# Shaping a nanobody against a helix-turn-helix regulator

A protein surface that mixes exposed hydrocarbon with charged side chains poses a double problem: a binder must cover the nonpolar groups while replacing the hydrogen bonds that their polar neighbours made with water. The site studied here, on a helix-turn-helix transcriptional regulator from Carnobacterium, was of this kind. All structures and outcomes came from computational prediction, and none was confirmed by experiment.

Target sequence: MIESFAEKVERRLSDKGMTNYFLAKKLGISPSYLSEILNGKKLAIEQRVKIAEYLEFKLEIADVRKPLNVKGKEVAR

Starting nanobody: QVQLQESGGGLVQAGGSLRLSCAASGYISGISSAGWYRQAPGKEREFVAAIISSGLTFYADSVKGRFTISRDNAKNTVYLQMNSLKPEDTAVYYCAAVLLSSPEKDYWGQGTQVTVSS

Modelled complex:
Amino acid sequence: MIESFAEKVERRLSDKGMTNYFLAKKLGISPSYLSEILNGKKLAIEQRVKIAEYLEFKLEIADVRKPLNVKGKEVAR
Amino acid sequence: QVQLQESGGGLVQAGGSLRLSCAASGYISGISSAGWYRQAPGKEREFVAAIISSGLTFYADSVKGRFTISRDNAKNTVYLQMNSLKPEDTAVYYCAAVLLSSPEKDYWGQGTQVTVSS
Repeated sequence: MIESFAEKVERRLSDKGMTNYFLAKKLGISPSYLSEILNGKKLAIEQRVKIAEYLEFKLEIADVRKPLNVKGKEVAR
Repeated sequence: QVQLQESGGGLVQAGGSLRLSCAASGYISGISSAGWYRQAPGKEREFVAAIISSGLTFYADSVKGRFTISRDNAKNTVYLQMNSLKPEDTAVYYCAAVLLSSPEKDYWGQGTQVTVSS
């Protein structure tokens, strides 16, 4: 299976000994917004680029794709 | 309240070109990043192209080399130049944007139909 954007982020944070909270503070965004990005609830293309740059991983096209099930209903996957 | 409106869709023969526009209406301080998505009947909405505040662009492999995203910040408008169109490009095209004044919100347009005949 292909590693998701969220999985890449979590792996790189673990490798660098950083928390999600620390990352949010470095990006200048709220921790809840970062959570929404990682859960695929937000478009956030610019933030995904900044995250990949900060955590030093290659941003792939799949990482900027928005989940398609956001019309008032959330999908738990 | 901010609204995005797509225009420029229509019917075109394969190999032809169209230019889509997405204009933000209402009071805004500017567009931070924007993108184009498309949805064909019976399929999931898919990513087409995006541009961020630095000017960096991203394209789906299926459109690379044929489509160009751009923007005019003075007009709060985002464009998608679509060249060498194929029947597979037939879809409703949606623009999406993140605004400088509301960086944690996504805005979506209503969509414009693009139909490419063989």

Residues were numbered sequentially along each chain, without an antibody numbering scheme. In the starting model, the nanobody's second binding loop (CDR2) covered target Ile45 and Val49, while serines in CDR1 and CDR2 hydrogen-bonded to Glu46 on the same target helix. CDR3 met target Tyr33, Lys42 and Leu43, and aromatic framework residues extended the interface. Each candidate carried substitutions in the nanobody and was compared with the parent sequence, the best design at that point.

## The target's Leu43 loop and adjoining helix

The first candidate combined p.Ile52Val and p.Leu56Glu in CDR2 with p.Asp106Ile in CDR3, and it ranked lower. Ile52 had rested against target Ile45, Glu46 and Val49, Leu56 had grazed Val49, and Asp106 had hydrogen-bonded to the backbone of target Leu43. The candidate could not be placed reliably. Valine offers less packing surface and isoleucine has no side-chain hydrogen bond acceptor, but no single cause could be assigned.

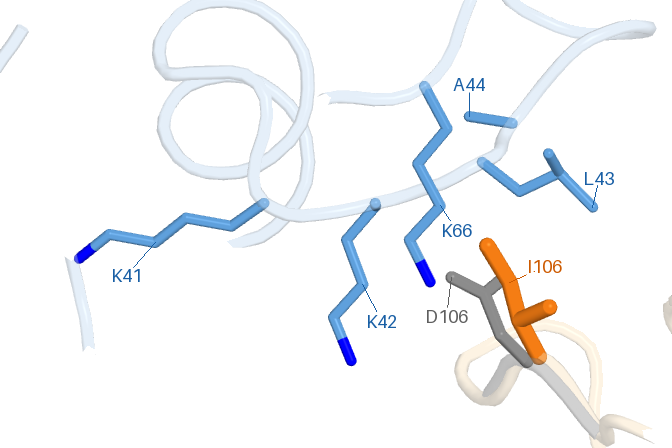
The p.Asp106Ile substitution overlaid on the parent pose, with the old side chain gray, the new one orange, and target residues including Lys42 and Leu43 blue. Each close-up shows one of several predicted models, with close polar atoms joined by dashes; some don't hold up in repeat predictions, and the text doesn't count them.

Together, p.Ser32Trp in CDR1 and p.Ala96Arg and p.Asp106Gly in CDR3 were predicted to be harmful. Ser32 had hydrogen-bonded to target Glu46, while Ala96 and Asp106 lay by target Leu43. No dependable pose emerged. Two bulky replacements may have crowded the interface, and glycine removed the carboxylate facing the target backbone.

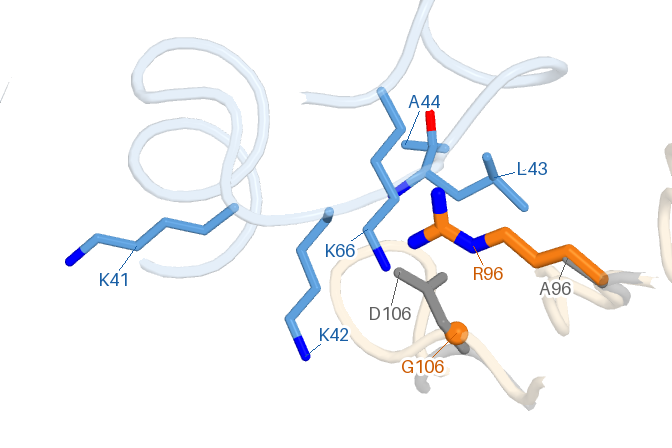
The p.Asp106Gly and p.Ala96Arg substitutions overlaid on the parent pose, near target Lys42, Leu43 and Ala44.

With p.Ser33Arg in CDR1, the nanobody was expected to be a weaker binder. Serine had only brushed target Glu46. Although arginine could in principle pair with that acid, the complex became uncertain, perhaps because the long, charged side chain did not fit there.

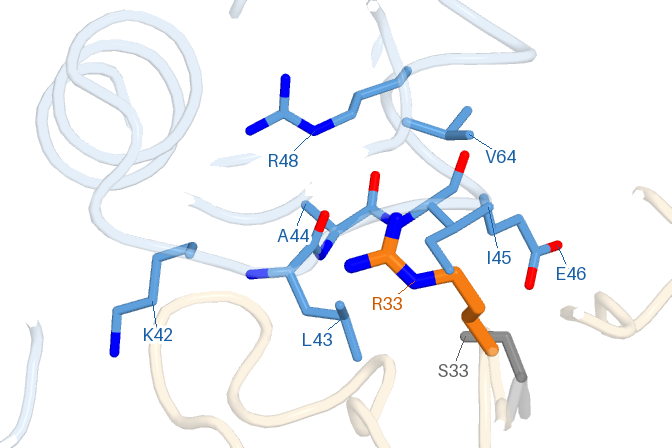
The p.Ser33Arg substitution overlaid on the parent pose, near target Ile45, Glu46 and Arg48.

A candidate carrying p.Ala50Pro in CDR2 with p.Glu104Gly and p.Asp106Ser in CDR3 ranked lower, leaving the starting design as the parent sequence. Ala50 had contacted target Ile45, and the two acids had lain against target Tyr33 and Leu43, respectively. No convincing arrangement replaced these contacts. Backbone strain from proline and the removal of two carboxylates were both plausible causes.

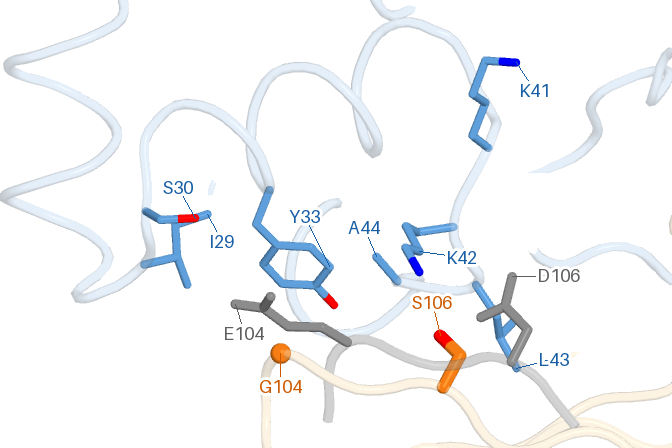
The p.Glu104Gly and p.Asp106Ser substitutions beside target Ser30, Tyr33, Lys42 and Leu43.

The CDR1 substitution p.Ser33Gln was predicted to be helpful and entered the parent sequence. Where serine had scarcely reached the target, glutamine lay against target Ala44 and Glu46 and hydrogen-bonded to the backbone of Ile45 and Glu46. Backbone groups at the start of a helix often lack partners, and a neutral amide, longer than serine but smaller than arginine, appeared well suited to them.

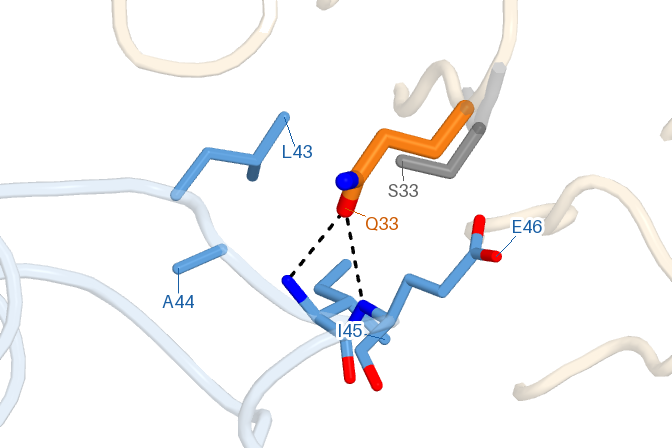
The p.Ser33Gln substitution beside target Leu43, Ala44, Ile45 and Glu46.

## Around target Tyr33 and Glu46

The modelled interface deteriorated sharply with p.Glu104Met in CDR3. In the parent sequence, Glu104 hydrogen-bonded to the side chain and backbone of target Ser30, leaned on target Tyr33, and bonded through its own backbone to target Lys42. Methionine has similar reach but no carboxylate, which may explain why the candidate found no reliable position.

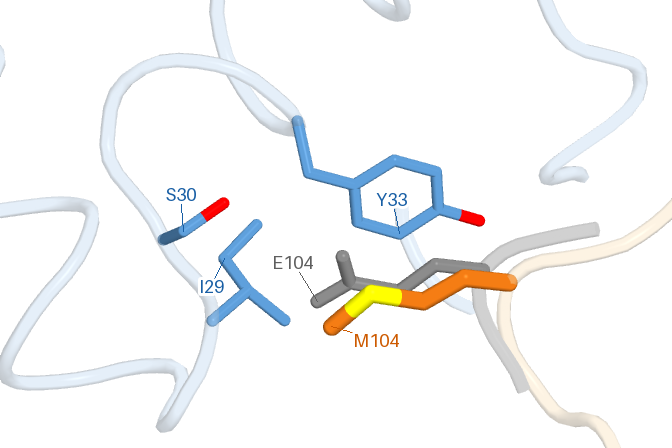
The p.Glu104Met substitution with target Ile29, Ser30 and Tyr33.

In CDR2, p.Ser53Val was expected to hurt. Serine had engaged target Glu46 through both hydroxyl and backbone, whereas valine made only glancing contact, suggesting that this acid needed a hydrogen bond donor. Elsewhere, binder Glu104 lost its bonds to target Ser30, although framework Trp108 gained contact with target Leu43.

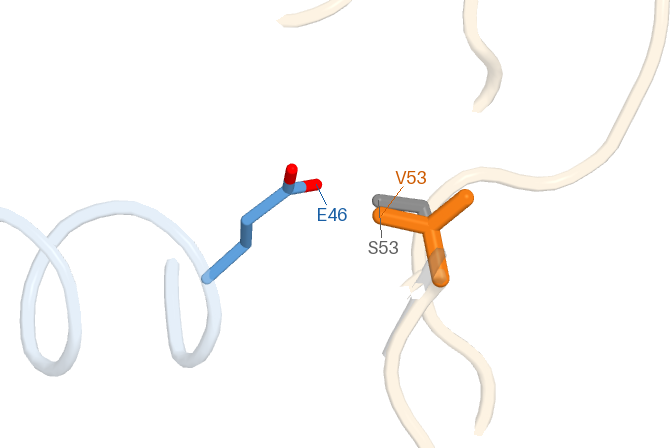
The p.Ser53Val substitution facing target Glu46.

The CDR3 candidate p.Glu104Leu ranked far lower. Leucine might have covered the ring of target Tyr33, but its side chain could not reproduce glutamate's bonds to target Ser30. The pose was unresolved, suggesting that hydrocarbon alone was insufficient here.

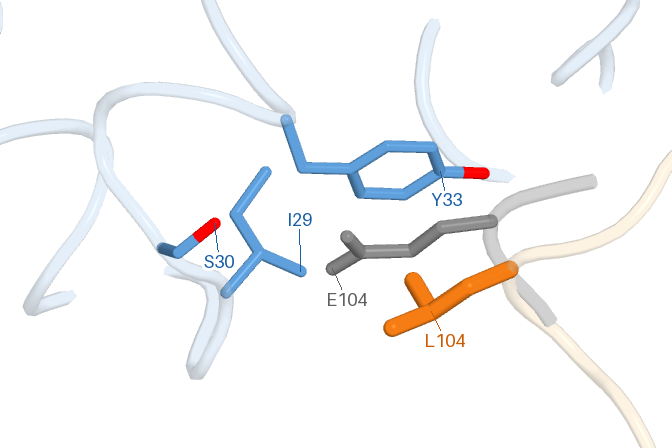
The p.Glu104Leu substitution near target Ile29, Ser30 and Tyr33.

Pairing p.Ser32Asp in CDR1 with p.Glu104Asp in CDR3 was predicted to be very harmful, and no trustworthy complex resulted. Aspartate at 104 kept the charge but was one methylene shorter, possibly too short for target Ser30. At 32, it placed an acid where serine had skimmed target Glu46, so repulsion could also have contributed.

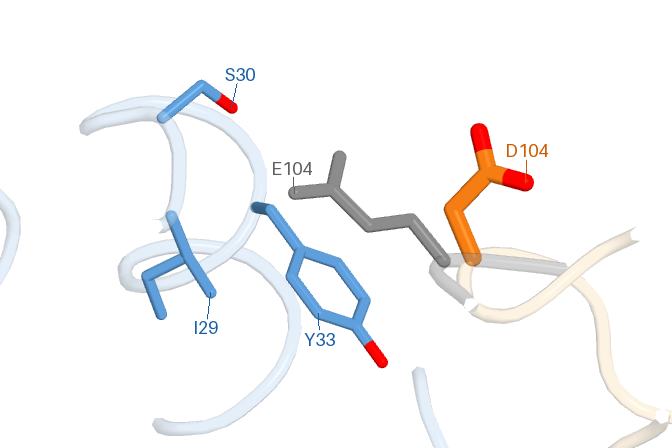
The p.Glu104Asp substitution alongside target Ile29, Ser30 and Tyr33.

## The surface around target Ile45 and its rim

The modelled interface improved with p.Phe58Trp in CDR2, which was carried forward. Phenylalanine had contacted target Ile45 and Ile61 in the parent sequence; tryptophan spanned target Ile45, Val49 and Val64, probably covering this nonpolar patch more fully. Binder Trp108 also reached target Leu43. Binder Glu104 lost its bonds to target Ser30, so those bonds alone could not explain the sensitivity of position 104.

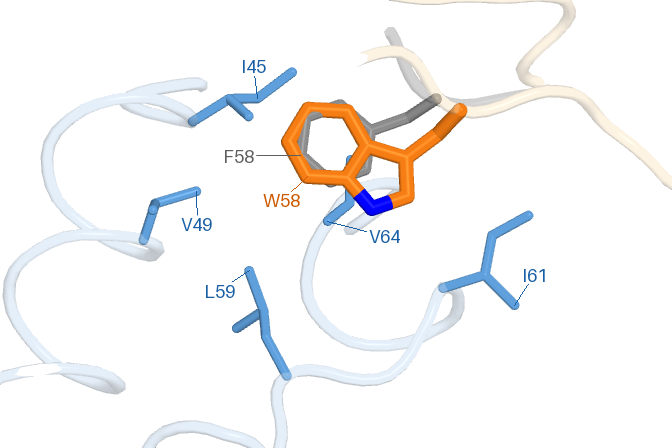
The p.Phe58Trp substitution among target Ile45, Val49, Leu59, Ile61 and Val64.

With p.Ala50Tyr in CDR2 and p.Lys105Glu in CDR3, the candidate was expected to be a stronger binder and became the parent sequence. Alanine had by then hardly reached target Ile45, whereas tyrosine covered both Ile45 and Leu43. Glutamate replaced a like charge near target Lys42 with a salt bridge. Either substitution could have supplied the gain, and the pose also shifted: among other changes, binder Gln33 exchanged some packing for a hydrogen bond to target Gln47, and Trp58 reached target Ile61.

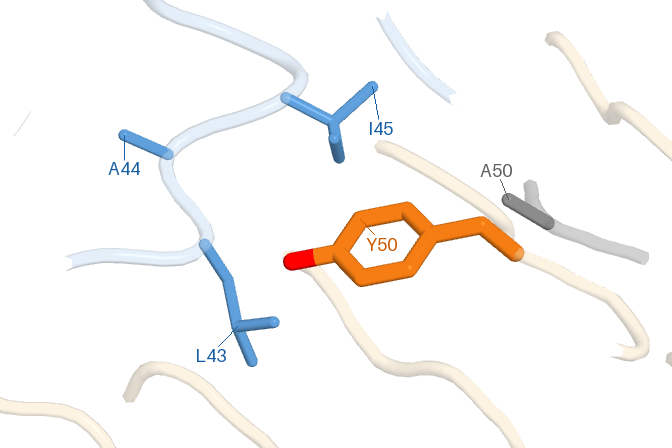
The p.Ala50Tyr substitution beside target Leu43, Ala44 and Ile45.

At the same CDR2 position, p.Tyr50Met was expected to hurt considerably. Methionine kept contact with target Ile45 but not Leu43, and binder Gln33 lost its bond to target Gln47. A flexible chain seemed a poor replacement for the broad, rigid tyrosine ring.

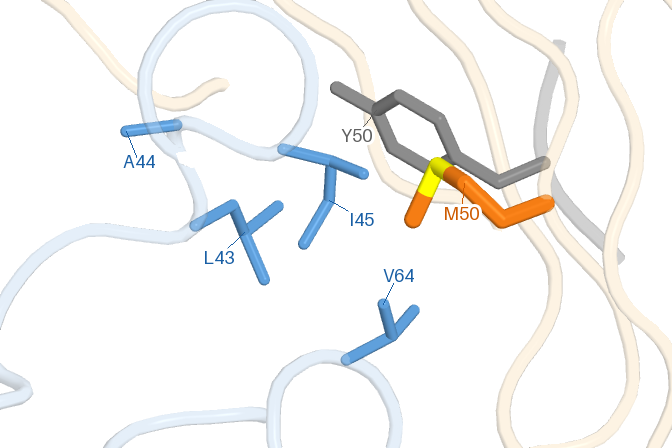
The p.Tyr50Met substitution with target Leu43, Ala44, Ile45 and Val64.

The combination of p.Ser32Asn in CDR1 with p.Leu56Arg and p.Thr57Ala in CDR2 ranked higher, and all three were retained. Asparagine, like serine, only grazed target Glu46. Arg56 gained marginal contact with target Val49, and position 57 had no consistent partner before or after. Binder Gln33 regained its packing against target Ala44, but the contacts offered no clear explanation.

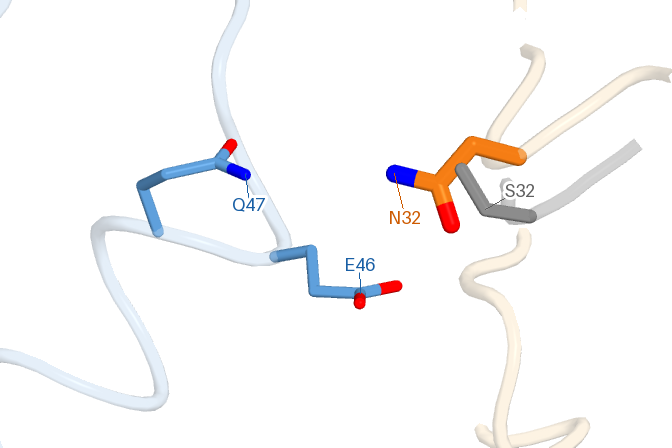
The p.Ser32Asn substitution near target Glu46 and Gln47.

When p.Tyr50Met and p.Trp58Leu were combined in CDR2, the modelled interface deteriorated greatly. Methionine this time touched both target Leu43 and Ile45, but leucine merely skimmed target Ile45 and Val49, where tryptophan had covered these along with Ile61 and Val64. Contacts elsewhere were both gained and lost, apparently without compensating for the removal of two aromatic side chains.

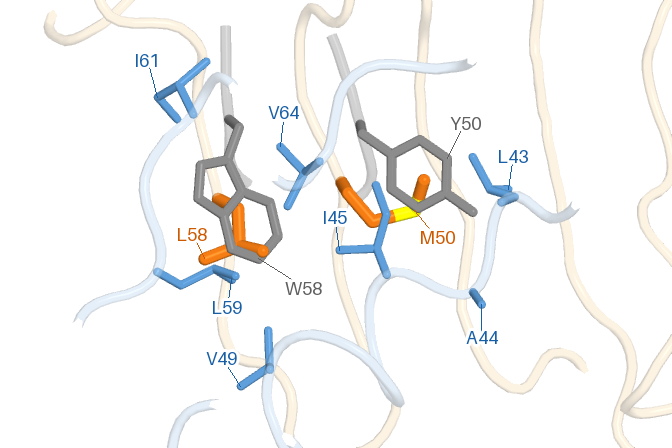
The p.Trp58Leu and p.Tyr50Met substitutions among target Leu43, Ile45, Val49, Ile61 and Val64.

A candidate with p.Asn32Asp, p.Ile52Leu and p.Glu105Asp, one in each binding loop, was expected to be a much weaker binder. Leu52 preserved packing against target Ile45 and Glu46, and Asp105 kept the salt bridge to target Lys42. Asp32, however, brought a negative charge close to target Glu46, and neighbouring Gln33 lost contacts with target Ala44 and Gln47. Repulsion was a likely contributor, although it was not isolated.

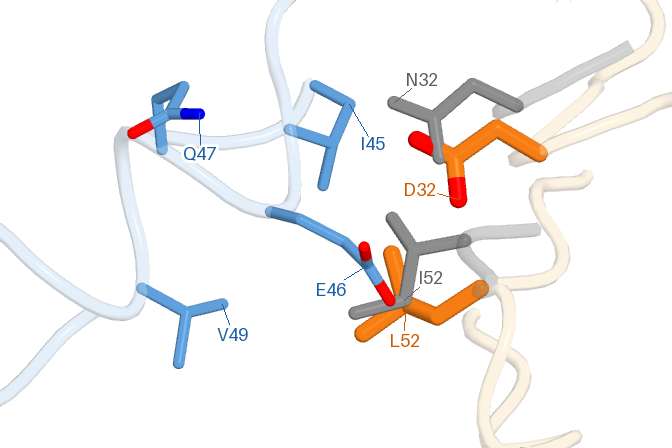
The p.Ile52Leu and p.Asn32Asp substitutions beside target Ile45, Glu46, Gln47 and Val49.

## The target surface facing CDR3

The set of p.Tyr50Phe in CDR2 with p.Ala96Tyr and p.Asp106Glu in CDR3 was predicted to be strongly harmful. All three positions had bordered target Leu43, with Asp106 bonding to its backbone, and the candidate could not be confidently positioned. Enlarging two side chains may have overfilled this space, while the effect of losing the Tyr50 hydroxyl remained unknown.

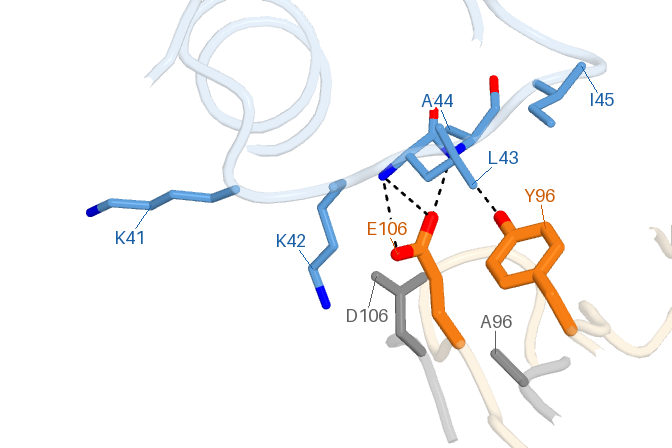
The p.Asp106Glu and p.Ala96Tyr substitutions along target residues Lys41 to Ile45.

The CDR3 substitution p.Glu104Asn ranked far lower. Glutamate had contacted target Ser30, Tyr33 and Lys42 in the parent sequence, whereas asparagine gave no well-defined complex. Being shorter and uncharged, it suggested that polarity alone was not enough at this position.

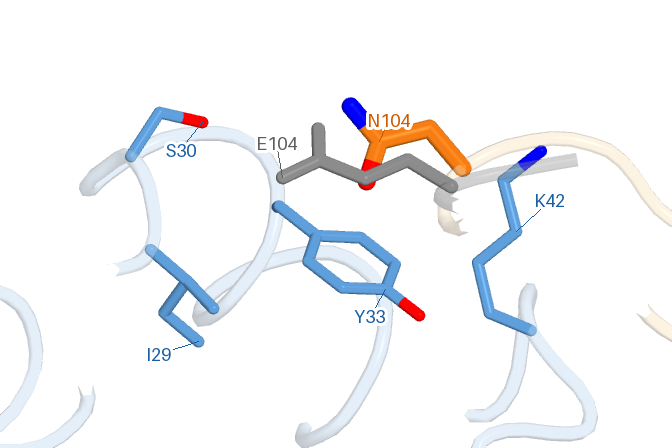
The p.Glu104Asn substitution with target Ile29, Ser30, Tyr33 and Lys42.

## The interface as a whole

The best design carried p.Ser32Asn, p.Ser33Gln, p.Ala50Tyr, p.Leu56Arg, p.Thr57Ala, p.Phe58Trp and p.Lys105Glu. It ranked far higher than the starting nanobody, and its interface was predicted with moderate confidence.

Final sequence: QVQLQESGGGLVQAGGSLRLSCAASGYISGINQAGWYRQAPGKEREFVAYIISSGRAWYADSVKGRFTISRDNAKNTVYLQMNSLKPEDTAVYYCAAVLLSSPEEDYWGQGTQVTVSS

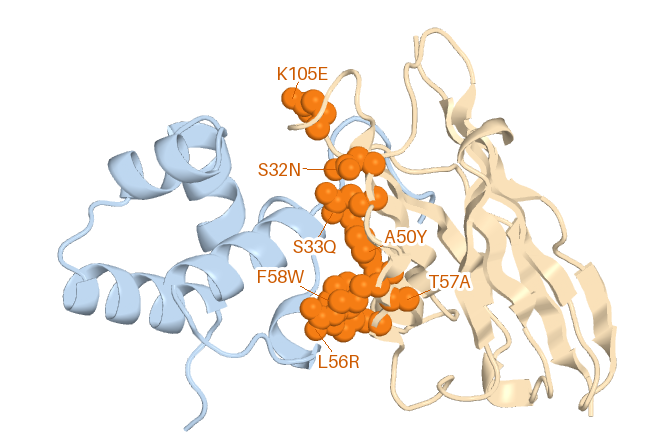
The final complex, with the target pale blue, the binder pale orange, and side chains that differ from the start as orange spheres.

The predictions favored broad aromatic cover of the target's nonpolar surface, with binder Tyr50 over target Leu43 and Ile45, and binder Trp58 over target Ile45, Val49, Ile61 and Val64. Binder Ile52 and framework Tyr37, Phe47 and Trp108 completed the packing. Around it, they favored polar groups of suitable length: Gln33 at the start of the target helix, Ser53 at target Glu46, and Glu104 by target Ser30 and Tyr33. Binder Glu105 paired with target Lys42 and Asp106 held the backbone of target Leu43, although neither position was varied alone.

The predictions disfavored every tested replacement of binder Glu104, as well as methionine at 50, arginine at 33 and valine at 53. On the less direct evidence of combined substitutions, they also argued against an acid at 32, bulk at 96, a smaller side chain at 58 and the replacement of Asp106.